The binder covers a largely helical surface of the DUF6378 domain-containing protein from Pseudomonadaceae, where a stretch of hydrophobic side chains lies beside polar and positively charged ones.

Target sequence: MRAPDFLKAGLGHMQDRAVTYDKPQGERSMGMTVALANVLLAEKLREPLSEEDGWNFMELLKLVRSKQGEFKADNYEDRAAYAGLAGEAAFDERGPKAADQDCIFIEAAPPAGGRS

Starting binder, a 69-residue minibinder: SIKFSKELIEILEEMAELYPDDVKEEILEMVEEGEADEEEILKLLKKGKDPELADFIEMVYELYKALNQ

All structures and binding outcomes here are computer predictions, not measurements. Each candidate mutates the best binder so far, called the parent sequence, and is compared with it.

## Candidate 1

Q: What does Met59Lys do in the binder's fourth helix?

A: It is predicted to be deleterious and is not kept. Methionine rests against the target's Phe57, whereas lysine finds no steady partner and the binder docks differently. A charge probably suits this hydrophobic spot poorly.

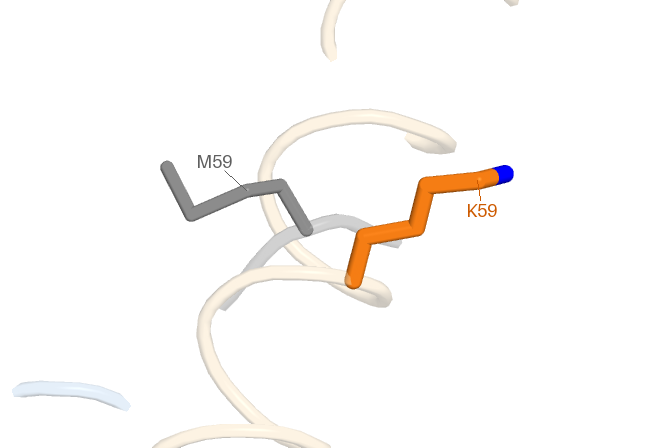
Met59Lys, with the old binder overlaid on the new pose and no target residue near enough to draw; close-ups show old side chains in gray, new ones in orange and target residues in blue. Here and below, any dashes link polar atoms that lie close in one sampled model; only those that persist from model to model count as bonds in the text.

## Candidate 2

Q: How does Pro51Gly, in the loop before the fourth helix, fare?

A: It brings a large predicted gain and enters the parent sequence. Glycine gives up proline's contact with target Tyr21, and binder Asp50 loses its salt bridge to target Arg17. However, binder Leu8, Ile11 and Asp55 newly reach target Leu40, Val39 and Lys62, respectively. A more flexible loop may let the helices settle better.

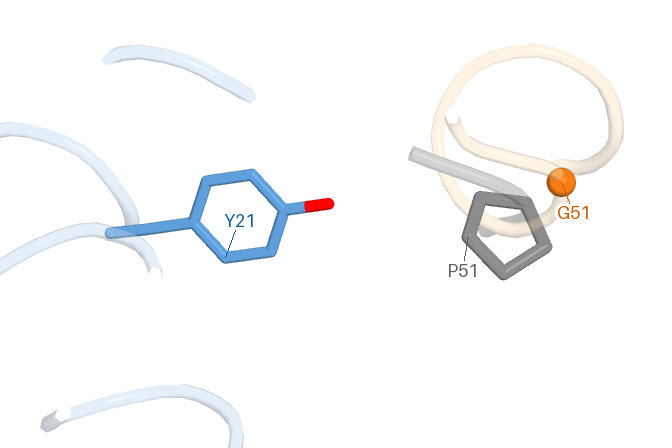
Pro51Gly beside target Tyr21.

## Candidate 3

Q: What happens with Ile2Tyr, near the binder's N-terminus, plus Leu63Val in the fourth helix?

A: The modelled interface deteriorates sharply, so both are dropped. Tyrosine meets target Val39, where isoleucine only grazed target Leu40, but the shorter valine loses leucine's contact with target Phe57. The contacts gained with Gly51 also disappear. Either mutation could be responsible.

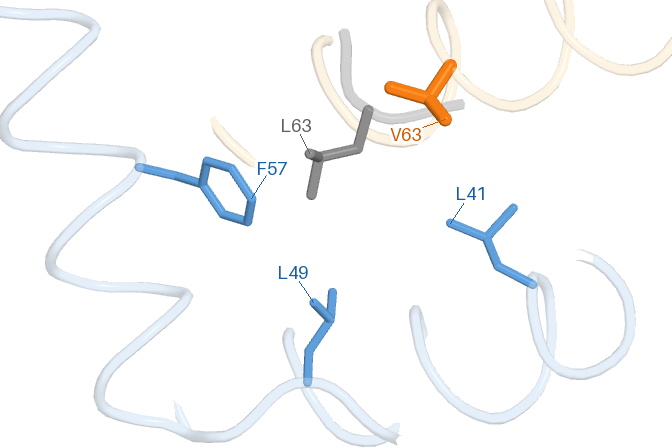
Leu63Val with target Leu41, Leu49 and Phe57.

## Candidate 4

Q: And Ile2Val on its own?

A: This candidate is predicted to bind much more weakly and is discarded. Valine loses only a marginal touch on target Leu40, too little to explain so large an effect.

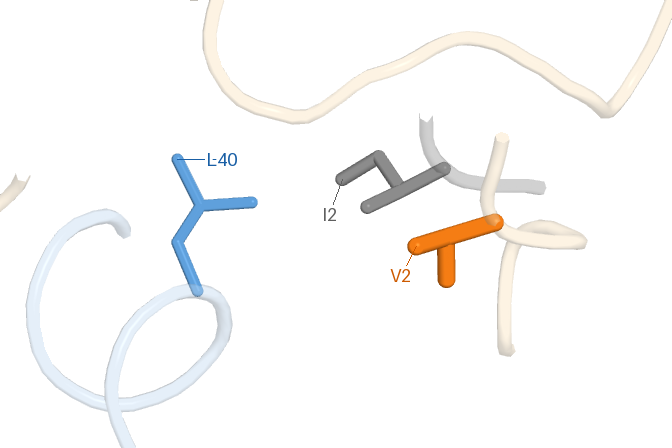
Ile2Val near target Leu40.

## Candidate 5

Q: What comes of Tyr64Arg in the fourth helix?

A: A large predicted loss leaves the parent sequence unchanged. Tyrosine lies against target Leu41, and with arginine the binder cannot be placed reliably. Its contacts are therefore uncertain, but a charged group is plausibly a poor substitute for a ring beside leucine.

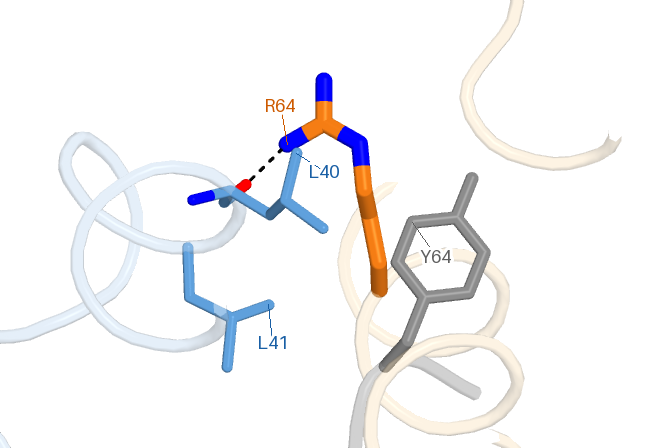
Tyr64Arg with target Leu40 and Leu41.

## Candidate 6

Q: What is the effect of Glu52Pro, at the start of the fourth helix?

A: It is predicted to be strongly deleterious and is rejected. Glutamate forms a salt bridge with target Arg17 and a hydrogen bond with target Tyr82. Proline's side chain can make neither, a likely cause, though this candidate's pose is too uncertain to inspect.

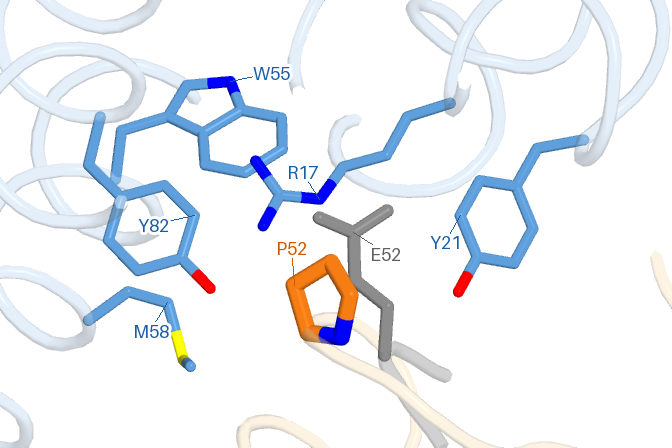
Glu52Pro with target Arg17, Tyr21 and Tyr82.

## Candidate 7

Q: How do Leu8Lys in the first helix and Leu53Met in the fourth fare together?

A: The modelled interface deteriorates greatly, and neither is kept. Lysine trades leucine's hydrophobic contacts with target Val39 and Leu40 for a salt bridge to target Glu43. Methionine reaches target Met30 and Thr33, where leucine only brushed the latter. The pose shifts and binder Asp55 loses target Lys62. The new contacts apparently fail to compensate, though the mutations' effects cannot be separated.

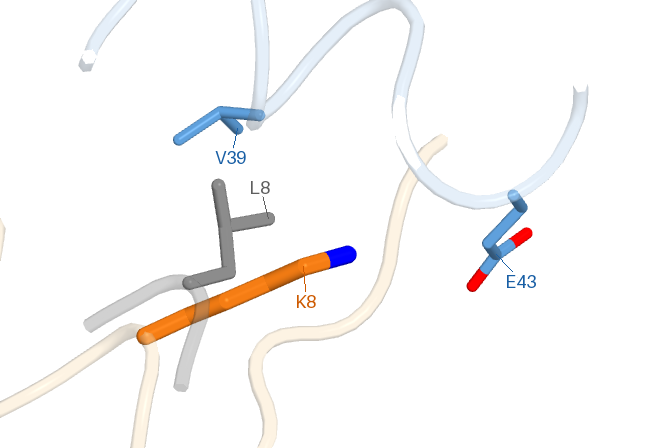
Leu8Lys with target Val39 and Glu43, the old binder overlaid on the new pose.

## Candidate 8

Q: What about Glu38Lys in the third helix, with Asp50Ala in the loop that follows?

A: The pair is predicted to bind more weakly and is set aside. Where glutamate hardly reached target Leu40, lysine lies against it, hydrogen-bonds to its backbone and pairs with target Glu43. Alanine loses aspartate's faint contact with target Tyr21. These contacts do not explain the decline.

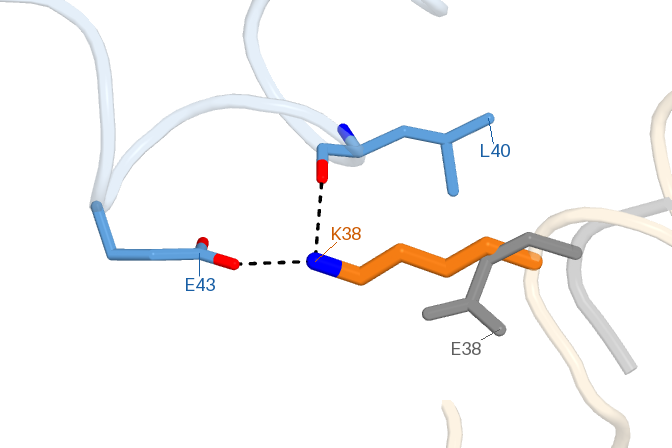
Glu38Lys with target Leu40 and Glu43.

## Candidate 9

Q: What follows from Ile11Met in the first helix plus Leu63Lys in the fourth?

A: The result is a large predicted loss, and both are discarded. Isoleucine spans target Ala35, Leu36 and Val39, while methionine retains only Ala35. Lysine loses target Phe57, and the binder adopts another pose. Both mutations reduce hydrophobic contact, so either may contribute.

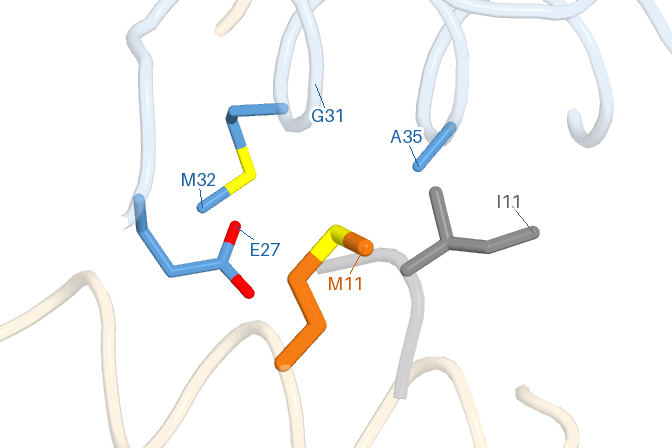
Ile11Met with target Met32 and Ala35, the old binder overlaid on the new pose.

## Candidate 10

Q: What does the charge reversal Glu14Arg do in the first helix?

A: It is predicted to be neutral, so glutamate stays. Glutamate leans on target Met32, which arginine merely skims. In this parent sequence, that contact seems to matter little.

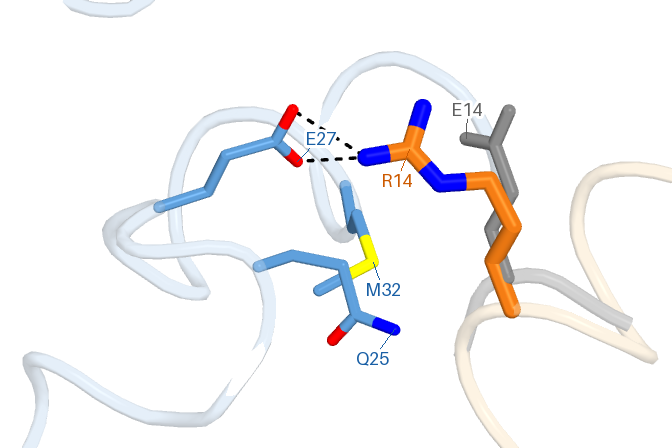
Glu14Arg with target Gln25, Glu27 and Met32.

## Candidate 11

Q: How does Phe56Gln in the fourth helix affect the design?

A: The modelled interface improves, and the mutation is carried forward. Phenylalanine sits among target Ser29, Met30, Thr33, Trp55 and Met58. Glutamine gives up Trp55 but keeps contact with the methionines and hydrogen-bonds to Ser29 and Thr33. Its amide probably suits this partly polar pocket by satisfying hydroxyl groups that the ring could only cover.

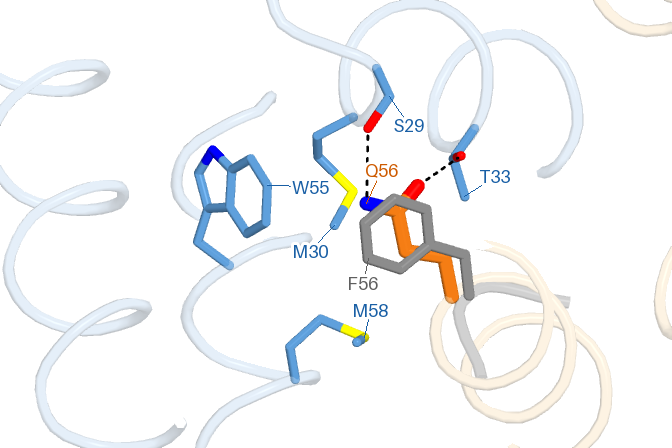
Phe56Gln with target Ser29, Met30, Thr33, Trp55 and Met58.

## Candidate 12

Q: What happens when Gln56Asn shortens that side chain?

A: The binder is predicted to bind more weakly, so glutamine remains. Asparagine still hydrogen-bonds to target Thr33 but loses target Ser29, Met30 and Met58, while binder Leu18 and Asp50 lose target Tyr21. The pocket seems to need reach as well as polarity.

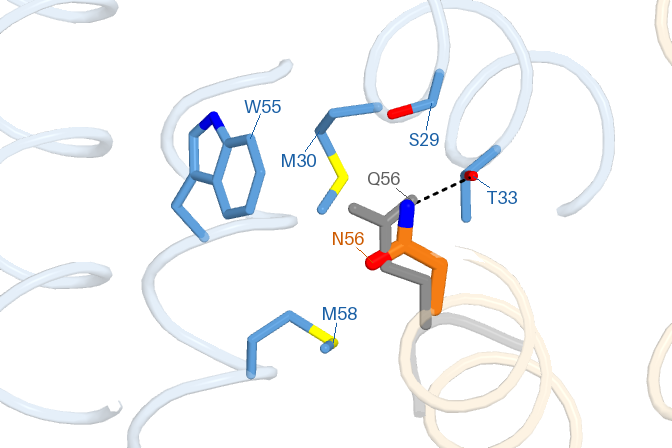
Gln56Asn with target Ser29, Met30, Thr33 and Met58.

## Candidate 13

Q: What comes of Leu18His in the first helix, with Lys49Asp in the loop before the fourth?

A: Together they are predicted to be beneficial, and both join the parent sequence. Histidine keeps leucine's contact with target Met32 but releases target Tyr21. Aspartate, replacing a lysine with no steady partner, takes over the hydrogen bond to Tyr21 from binder Asp50, and the backbone of binder Glu52 also bonds to that tyrosine. This rearrangement may explain the gain, but neither mutation is tested alone.

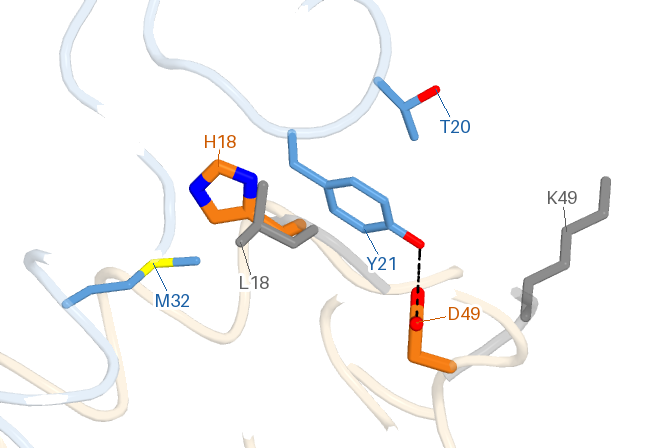
Leu18His and Lys49Asp with target Thr20, Tyr21 and Met32.

## Candidate 14

Q: What is the outcome of Leu63Pro?

A: A large predicted loss rules it out. Leucine contacts target Phe57, while the proline variant has no dependable pose. Proline tends to break helices, so the cause may be a distorted fourth helix as well as lost hydrophobic contact.

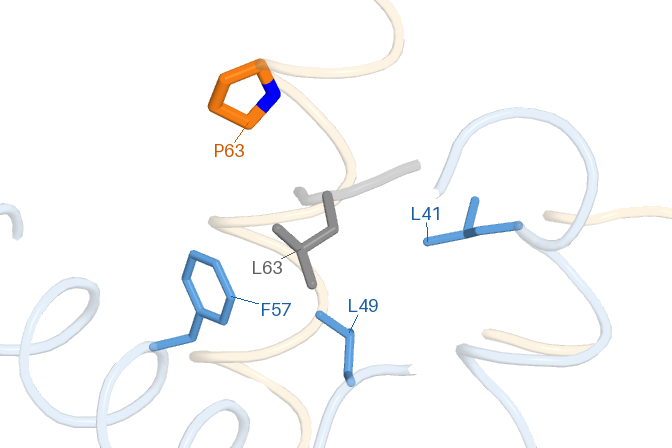
Leu63Pro with target Leu41, Leu49 and Phe57, the variant overlaid on the earlier design's pose.

## Candidate 15

Q: How does Glu14Ala fare?

A: It is predicted to be deleterious and is dropped. In this parent sequence, glutamate forms a salt bridge with target Lys23, whereas alanine only brushes target Met32. That bridge was absent when arginine proved neutral, so the value of this charge probably depends on its surroundings.

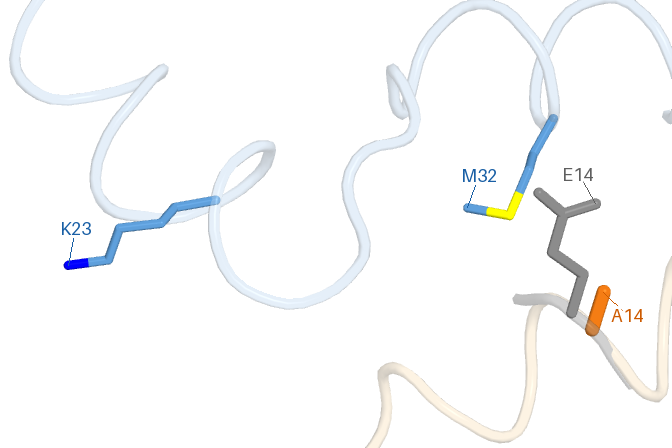
Glu14Ala with target Lys23 and Met32.

## Candidate 16

Q: What if Ile11Val accompanies Glu14Ala?

A: The modelled interface deteriorates, and the parent sequence stands. The bridge to target Lys23 is again missing, and the smaller valine holds target Ala35 and Leu36 but not Val39. Glu14Ala alone gives a comparable predicted loss, so valine's own effect is unclear.

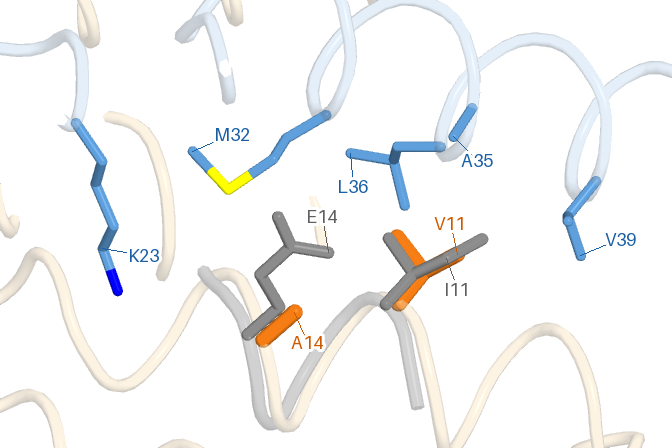
Ile11Val and Glu14Ala with target Lys23, Met32, Ala35, Leu36 and Val39.

## Candidate 17

Q: What does Glu52Asn do?

A: It is predicted to bind more weakly and is not adopted. Asparagine still touches target Arg17 and Tyr21 but loses the salt bridge to Arg17 and the hydrogen bonds to Tyr21 and target Tyr82. Binder Glu14 and Asp49 lose their partners too. As with proline, the result suggests that glutamate's charge and length matter here.

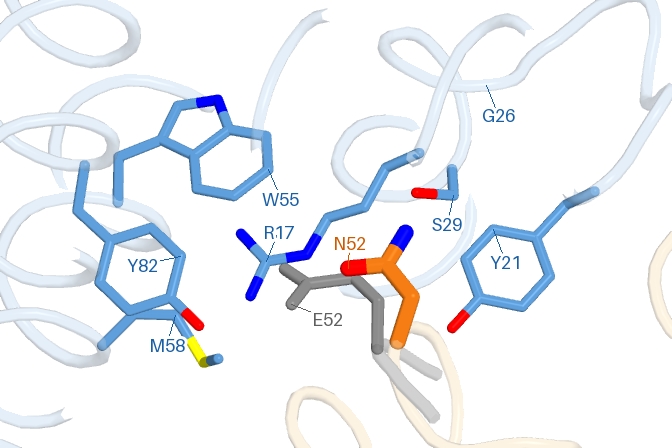
Glu52Asn with target Arg17, Tyr21 and Tyr82.

## What the target wants

The best design is candidate 13, carrying Leu18His, Lys49Asp, Pro51Gly and Phe56Gln. It has a confidently modelled interface and is predicted to bind much more tightly than the starting binder.

Final sequence: SIKFSKELIEILEEMAEHYPDDVKEEILEMVEEGEADEEEILKLLKKGDDGELADQIEMVYELYKALNQ

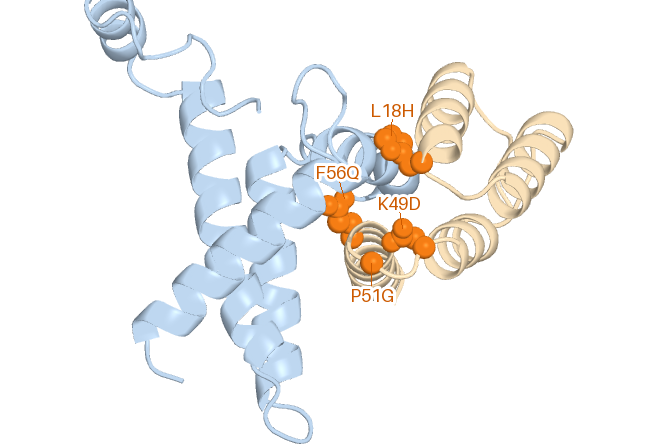
The final complex, with the target in pale blue, the binder in pale orange and side chains that differ from the start as orange spheres.

Along the target's hydrophobic stretch, the predictions favor nonpolar or aromatic partners: binder Leu8 and Ile11 against target Ala35, Leu36, Val39 and Leu40, binder Met59 and Leu63 against target Phe57, and binder Tyr64 against target Leu41. The evidence for positions 8 and 11 comes only from paired mutations.

On the polar side, they favor binder Gln56, long enough to bond with target Ser29 and Thr33, and acidic side chains facing the target's positive charges: binder Glu52 with Arg17, Glu14 with Lys23, and Asp55 with Lys62 and Arg65, though Asp55 is never mutated. They also favor glycine at binder position 51, and His18 and Asp49 as a pair near target Met32 and Tyr21.

The predictions argue against positive charges at the binder's hydrophobic contacts, proline at positions 51, 52 or 63, and shortening Ile2, Glu52 or Gln56. New salt bridges to target Glu43 appear only in candidates with predicted losses, so an added contact is not enough to make a better design.